# Nanobody variants against an RNA methyltransferase

Target, an RNA methyltransferase: MAFDEDLADRIRGVLGPRTGVTEKKMFGGLAFLLDGKMFCGIAKDDLMVRVGPDYHEEALQKPHVRPMDFTGRPMKGYVFVGPAGCDTEDDVAEWVERGTNFVSTLPVKSRSG

Starting nanobody, numbered sequentially along the chain: QVQLQESGGGLVQPGGSLRLSCAASGFEPGVLAESWVRQAPGEGREWVSSIVYIFLTIIYADSVKGRFTIARDNVKNTLYLLMDSLKSDDTAVYYCAKLTSLDEDGDPAYWGQGTQVTVSS

Predicted structure:
């Protein structure tokens, strides 16, 4: 029912004292945000990572990675990593850094259409 | 700009059924979750159900679980709420909403105008 709290602690450990990081608990999951932009999260036991459209295909070729296409609405730039794909601290660190690096390239969110 | 328009509300007897629709038009960036929220007269907003793409789940409020079904038609870009076994407590204006980003201050980025559901004996 709830998300994997051990994975959450491991993500927090990788992030360390990094400023601008916040968490948002919602809908049974956990999102991690950098300066208000979500870069990863936890869906049950899986790590969700915002990798961006350019890295999307490369990310999907890694073991234990699945696309975000729930209910037939595909969303390029988001992937899920199963527990075996984020088993070590180094694995978690690499995915977290991929997510933070991507959202750091985004401009300030525009509310204009 | 995404514009959301709900429809399908109306007057129905207790035990009856309705299907609400929420049609989206315009350009739509990535959607993290889609929700139905209702508001009865004099009450605050009450979350009803969501399809949550970023957490791979469909969830319902306890008050509607087993009676309501959320669904989506991707071709029509339309969100549905199938409501069965309606009760007087379900009387409310029903809104659809789309969450396109998360932030600590954030409400969903887009809301519809709402559709009235009235369940009366």
């Amino acid at each position: 029912m709830a998300f994997d709290e051990d994975l959450a602690d491991r993500i927090r450990g990788v992030l360390g004292p990094r400023t601008g990081v916040t968490e948002k608990k919602m809908f049974g999951g956990l999102a991690f945000l950098l300066d208000g932009k979500m870069f990863c999260g936890i869906a049950k036991d899986d790590l969700m990572v915002r990798v961006g459209p350019d890295y999307h295909e490369e990310a999907l070729q890694k073991p234990h990675v699945r696309p975000m296409d729930f209910t037939g609405r595909p969303m390029k730039g988001y992937v899920f990593v199963g527990p075996a794909g984020c088993d070590t601290e180094d694995d978690v660190a690499e995915w977290v850094e991929r997510g933070t690096n991507f959202v750091s390239t985004l401009p300030v969110k525009s509310r204009s259409g | 700009q995404v514009q959301l328009q709900e429809s399908g509300g109306g007057l129905v007897q207790p035990g009856g059924s309705l299907r609400l629709s929420c049609a989206a038009s315009g350009f739509e960036p990535g959607v993290l979750a889609e929700s139905w929220v209702r508001q009865a007269p004099g009450e605050g907003r009450e979350w009803v159900s969501s399809i949550v793409y970023i957490f791979l789940t469909i969830i319902y409020a306890d008050s509607v679980k087993g009676r309501f079904t959320i669904a989506r038609d991707n071709v029509k870009n339309t969100l549905y709420l199938l409501m069965d076994s309606l009760k007087s407590d379900d009387t409310a204006v029903y809104y659809c909403a789309k969450l396109t980003s998360l932030d600590e201050d954030g409400d969903p980025a887009y809301w519809g105008q709402g559709t009235q559901v009235t369940v009366s004996s």

All structures and outcomes described here are computed predictions, and none comes from an experiment.

## The CDR2 tip

The I54V variant, modelled in complex with the target, is seemingly a stronger binder than the starting design. Ile54 in CDR2 rests against target Met38 and Met68, whereas valine, one carbon smaller, only brushes target Ala43, Met48, Met68 and Phe80. Nearby, binder Leu56 gains contact with target Ala43 and a backbone hydrogen bond to target Lys44, so the smaller residue may let the loop settle better, although some contacts elsewhere are lost. This candidate becomes the template, the design on which further mutations are made.

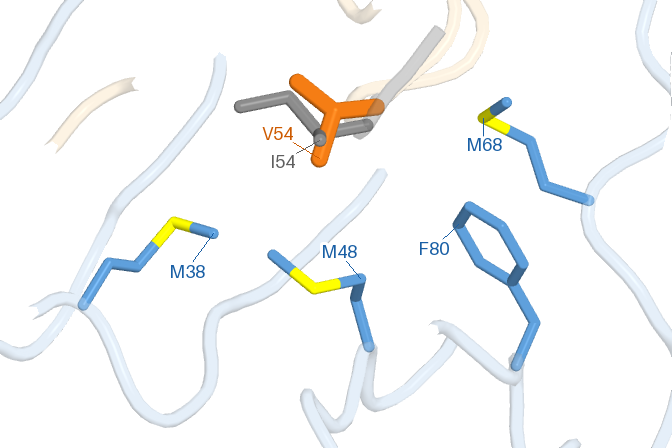
I54V with the old side chain in gray, the new one in orange, and target Met38, Met48, Met68 and Phe80 in blue. Each close-up shows one of several predicted models, with close polar atoms joined by dashes; a bond that most other predictions lack is treated as absent in the text.

L56G is predicted to impair binding to the target. Binder Leu56 lies against target Ala43 and Phe80, while glycine only grazes Phe70 and Phe80 and loses the backbone bond to Lys44. Removing the side chain probably leaves a hydrophobic patch uncovered and loosens the loop. The template keeps leucine.

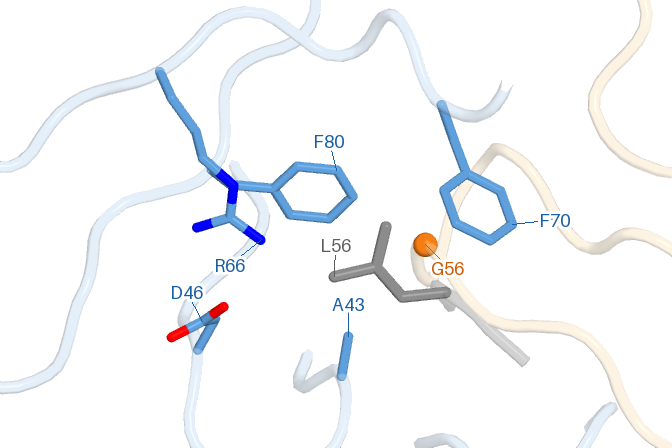
L56G beside target Ala43, Phe70 and Phe80.

The F55Q variant shows greatly reduced predicted binding. Binder Phe55 spreads across target Met26, Gly29, Leu30, Ala31, Ile42 and Ala43, a largely nonpolar strand surface. The glutamine variant cannot be placed reliably on the target, so its contacts are unknown, but a polar amide is plausibly a poor substitute for the ring. Phe55 stays.

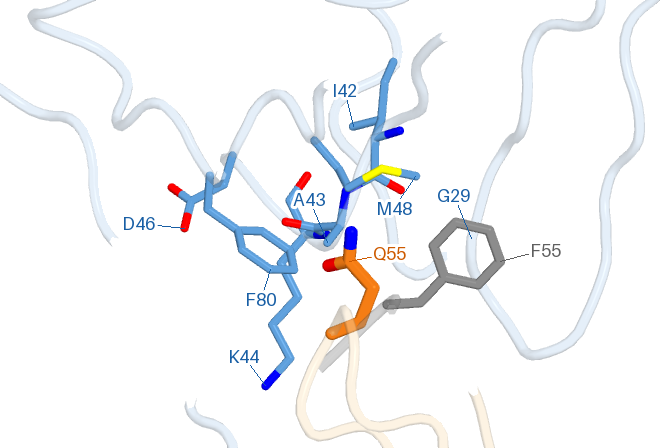
F55Q, laid onto the template's pose, near target Gly29, Ile42, Ala43 and Met48.

## The acidic stretch of CDR3

Modelled with the target, the G106D variant appears to be a stronger binder. Neither glycine nor aspartate at this CDR3 position holds a steady target contact, but binder Glu104 gains packing and a salt bridge with target Lys24. The benefit may be indirect, since replacing glycine restricts the shapes a loop can adopt. G106D joins I54V in the template.

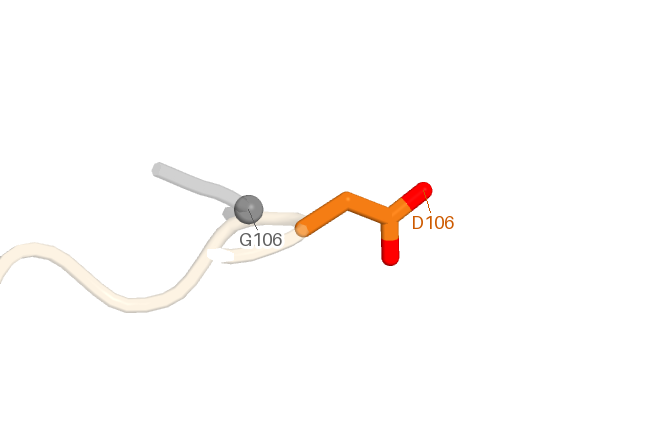
G106D, with no target residue close enough to be drawn.

E104R makes little difference to predicted binding. Binder Glu104 touches target Lys24, Leu33 and Gly36 and forms a salt bridge with the lysine. Arginine retains only the contact with Gly36, including a hydrogen bond between the two backbones. Tolerance of a charge reversal suggests that the salt bridge contributes little. The template is unchanged.

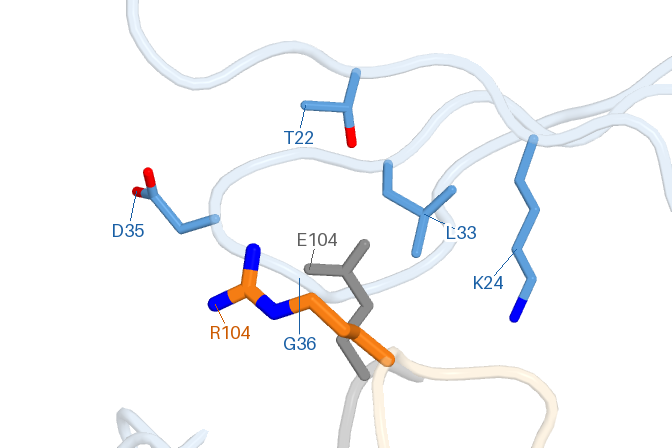
E104R near target Lys24, Leu33 and Gly36.

## Around target Phe27 and Phe70

The V52K variant shows sharply reduced binding in the prediction. Val52 in CDR2 sits against the ring of target Phe27, whereas lysine makes only glancing contact with target Met26. Binder Tyr53 also loses target Met68, and binder Leu56 loses target Ala43 and Lys44. A long, charged side chain at this nonpolar spot probably disturbs the surrounding loop, and valine is retained.

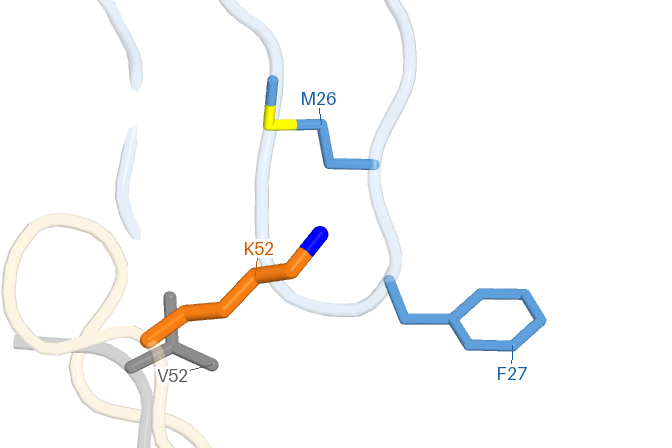
V52K beside target Met26 and Phe27.

The L102M variant, as modelled, seems no different as a binder. Leu102 in CDR3 contacts target Met26 and Met38, and methionine keeps Met38 while trading Met26 for Phe27. Hydrophobic side chains of similar size appear to serve equally well here. The template keeps leucine.

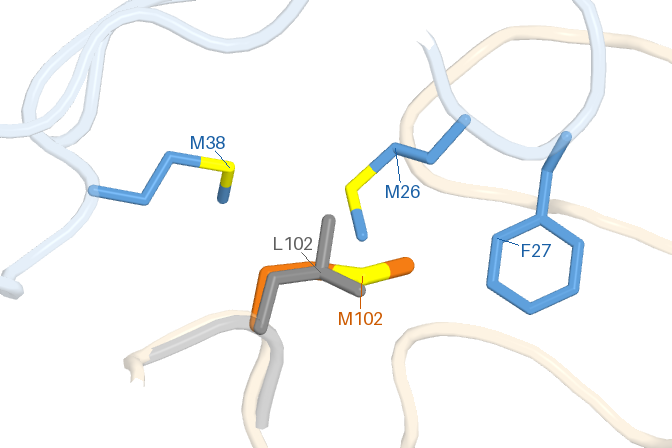
L102M among target Met26, Phe27 and Met38.

Y53H leaves predicted binding about where it was. Tyr53 in CDR2 leans on target Met68 and Phe70, and histidine preserves both contacts while adding Thr71. The smaller ring seems to supply enough flat surface for this target loop, but it is not carried forward.

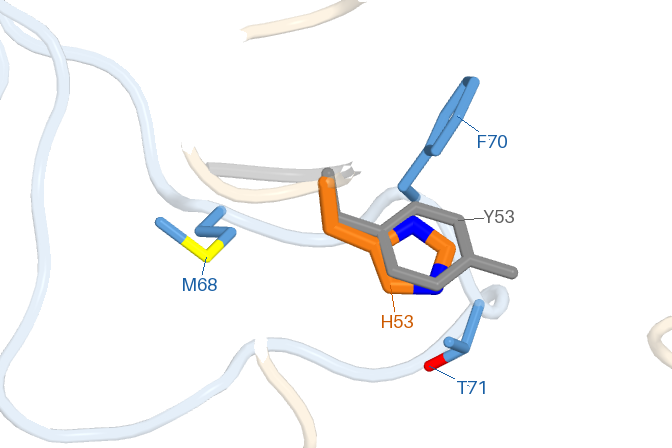
Y53H against target Met68, Phe70 and Thr71.

## CDR3 and the target's basic residues

The D105V variant shows reduced computed binding. Binder Asp105 lies against target Lys109, whereas valine finds no steady partner. Neighbouring contacts shift too: binder Asp103 forms a salt bridge with target Lys109, and binder Glu104 loses target Lys24. A branched, nonpolar residue may suit this charged setting poorly or alter the loop's shape. Asp105 is kept.

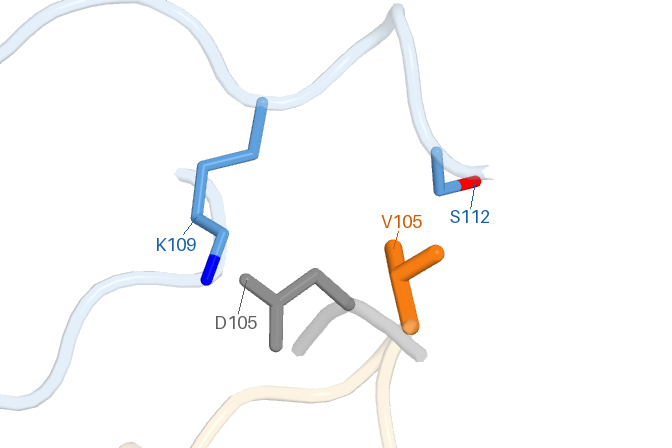
D105V near target Lys109 and Ser112.

In the modelled complex, the D103E variant is seemingly a weaker binder. Binder Asp103 touches target Lys37, hydrogen bonds to the backbone of Met38 and forms a salt bridge with Arg50. Glutamate exchanges all of these for a backbone hydrogen bond to target Lys24. Because the charge is the same, the likely cause is the extra methylene, which would displace the carboxylate from its partners. Aspartate remains.

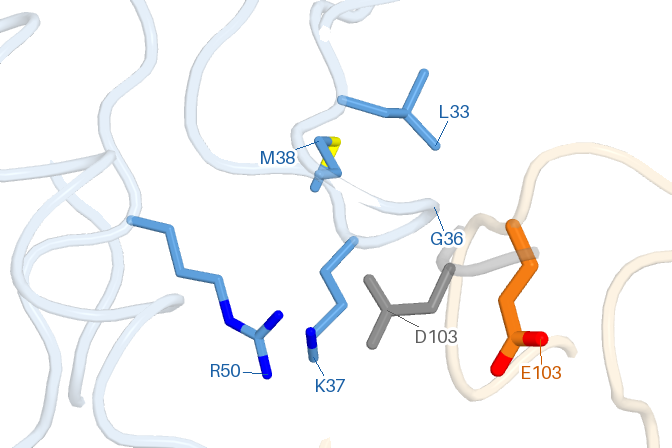
D103E beside target Lys37, Met38 and Arg50.

## Target contacts of CDR2 and CDR1

F55S is expected to weaken binding to the target. In this template, binder Phe55 covers target Met26, Phe27, Gly29, Leu30, Ala31 and Ala43. Serine instead touches target Gly28 and hydrogen bonds to the backbone of target Phe27. As with glutamine, a polar group apparently cannot replace broad hydrophobic contact, and the mutation is dropped.

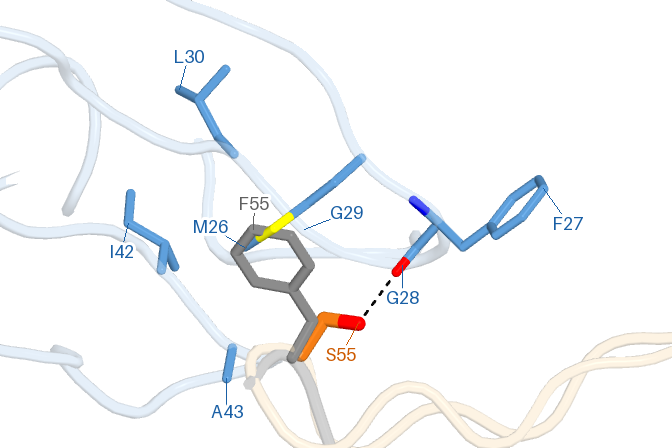
F55S with target Met26, Phe27, Gly28, Gly29 and Ala43.

The E28Q variant shows essentially unchanged predicted binding. Glu28 in CDR1 scarcely reaches target Arg73, and the neutral glutamine rests against it. The negative charge therefore seems to add little in this template, which keeps glutamate.

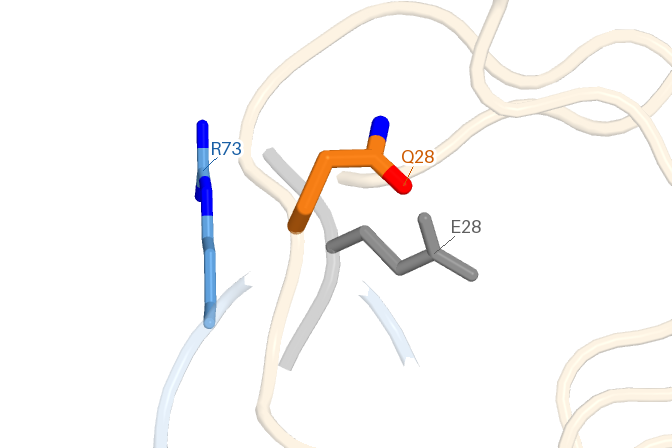
E28Q beside target Arg73.

The L32P variant appears to bind more weakly when modelled with the target. Leu32 in CDR1 contacts target Met75 and Tyr78, but proline reaches only Met75, and binder Phe55 also loses target Ala43. Both proline's shorter reach and its constrained backbone could contribute. Leucine stays.

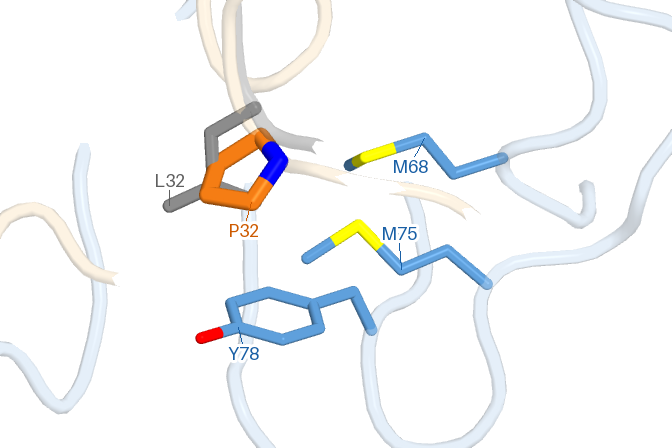
L32P near target Met68, Met75 and Tyr78.

## The middle and base of CDR3

E104D has little effect on computed binding. Like binder Glu104, aspartate forms a salt bridge with target Lys24 and a backbone hydrogen bond with Gly36, although it no longer packs against Lys24 or Leu33. Glutamate, arginine and aspartate all keep the backbone bond, which may explain why the side chain matters so little. The template is unchanged.

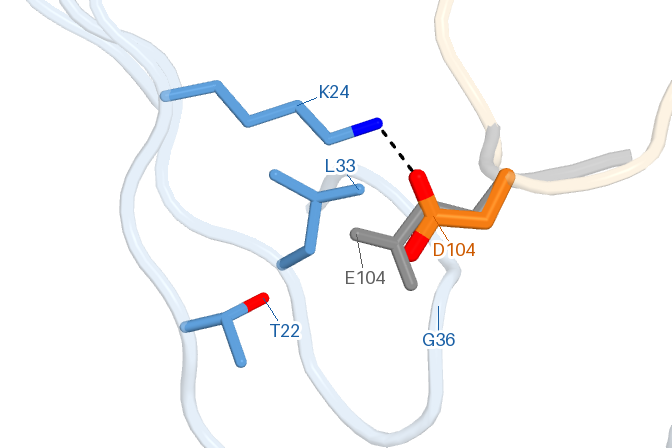
D104 in place of Glu104 (E104D) near target Lys24, Leu33 and Gly36.

The A109Y variant shows improved predicted binding. Ala109 in CDR3 has no steady target contact, and tyrosine only skims target Phe27, while binder Glu104 loses its packing and salt bridge with target Lys24. These contacts do not explain the gain, although the larger side chain might help support the loop. A109Y enters the template alongside I54V and G106D.

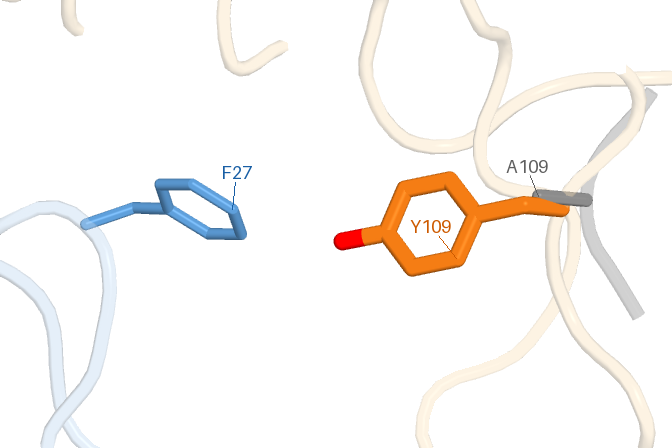
A109Y near target Phe27.

## Side chains in CDR2 and CDR3

The Y53F variant, modelled on the target, seems to bind about as well as the template. Binder Tyr53 contacts target Met68 and Phe70, while phenylalanine keeps only Phe70. Together with the histidine candidate, this suggests that a ring against Phe70 is sufficient and the hydroxyl is dispensable. Tyrosine is retained.

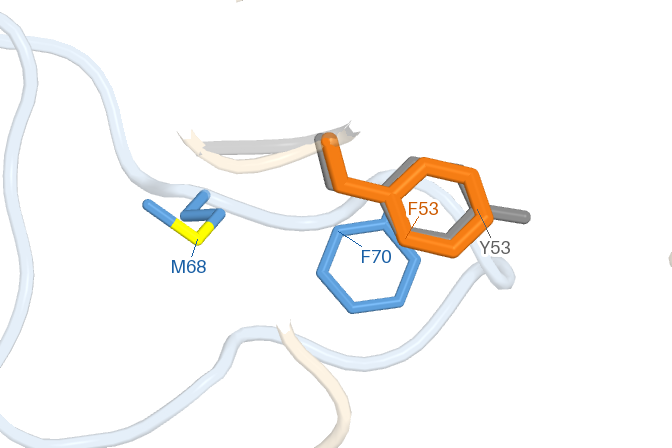
Y53F against target Met68 and Phe70.

D106Q hardly moves predicted binding. In the current template, binder Asp106 forms a salt bridge with target Lys109, whereas glutamine has no steady target contact. The bridge thus appears unnecessary, which fits the idea that G106D helps by replacing a flexible glycine. Aspartate stays.

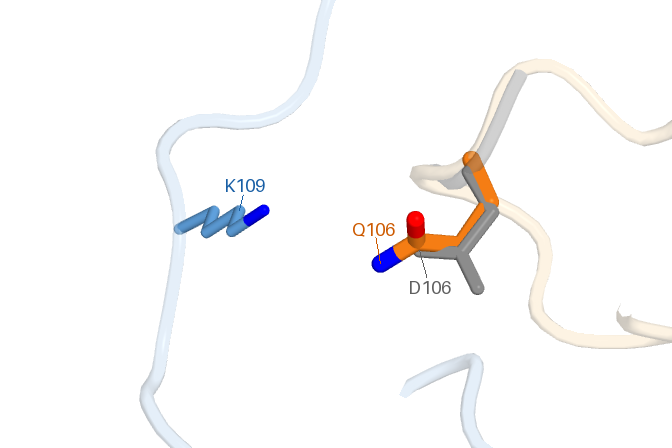
D106Q near target Lys109.

The D106E variant shows about the same computed binding as the template. Glutamate keeps the charge of binder Asp106 but loses the bridge to target Lys109 and only brushes target Lys37. This again suggests that the position depends on no particular target partner, and the mutation is not adopted.

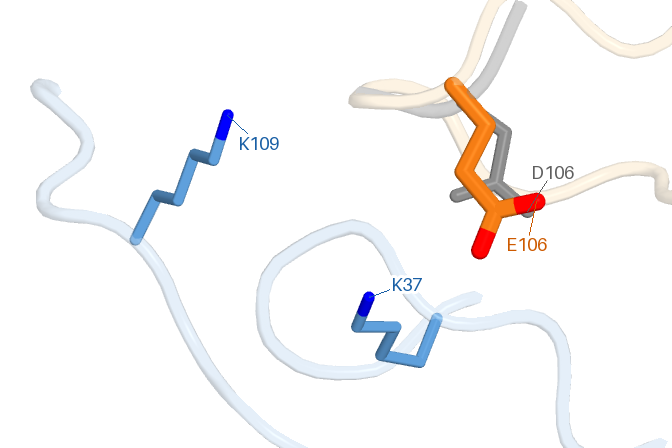
D106E near target Lys37 and Lys109.

L56G, now modelled in the template that includes G106D and A109Y, seemingly gives a weaker binder. The packing of binder Leu56 against target Ala43 and Phe80 gives way to faint contact with Phe70 and Phe80. Binder framework residues Arg72 and Asn74 lose contact with target Thr71, and new salt bridges from binder Glu28 and Glu34 to target Arg73 apparently fail to compensate. A loss in both backgrounds points to the leucine itself, which is kept.

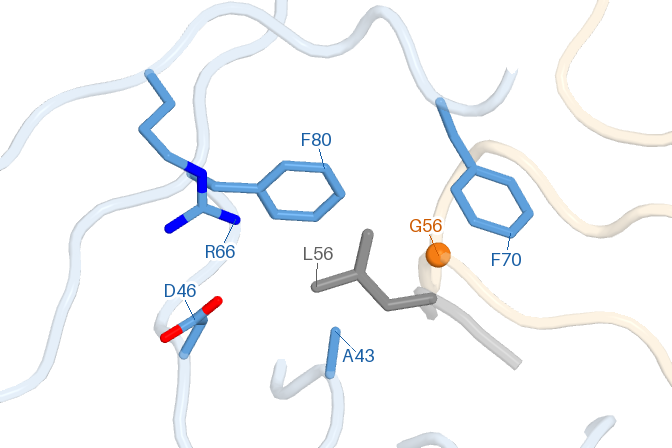
L56G in the later template, beside target Ala43, Phe70 and Phe80.

## The whole interface

The best design combines I54V, G106D and A109Y. It is predicted to bind far better than the starting nanobody, and its interface is modelled with confidence.

Final sequence: QVQLQESGGGLVQPGGSLRLSCAASGFEPGVLAESWVRQAPGEGREWVSSIVYVFLTIIYADSVKGRFTIARDNVKNTLYLLMDSLKSDDTAVYYCAKLTSLDEDDDPYYWGQGTQVTVSS

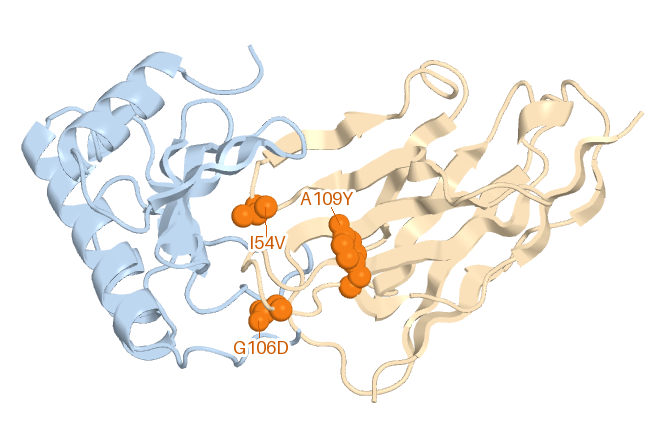
The final complex, with the target in pale blue, the binder in pale orange and the side chains that differ from the start as orange spheres.

The predictions favor a hydrophobic CDR2 at the centre of the interface. Binder Phe55 supplies a broad ring for target Met26, Gly29, Leu30 and Ala43, Val52 a compact nonpolar group for target Phe27, and Leu56 an aliphatic chain for target Ala43 and Phe80. Valine is preferred to isoleucine at binder position 54, and position 53 accepts each aromatic ring tried. Around this core, binder Leu32 covers target Met75 and Tyr78, while leucine or methionine at position 102 meets target Met38.

In CDR3, the predictions favor the short acidic side chain of Asp103, which engages target Arg50 and the Met38 backbone. They also prefer aspartate to valine at binder position 105, a polar residue to glycine at 106, and tyrosine to alanine at 109, possibly through effects on loop shape. The salt bridges at positions 104 and 106 appear optional. The changes to avoid in the binder are lysine at 52, polar replacements at 55, glycine at 56, proline at 32 and a longer acid at 103.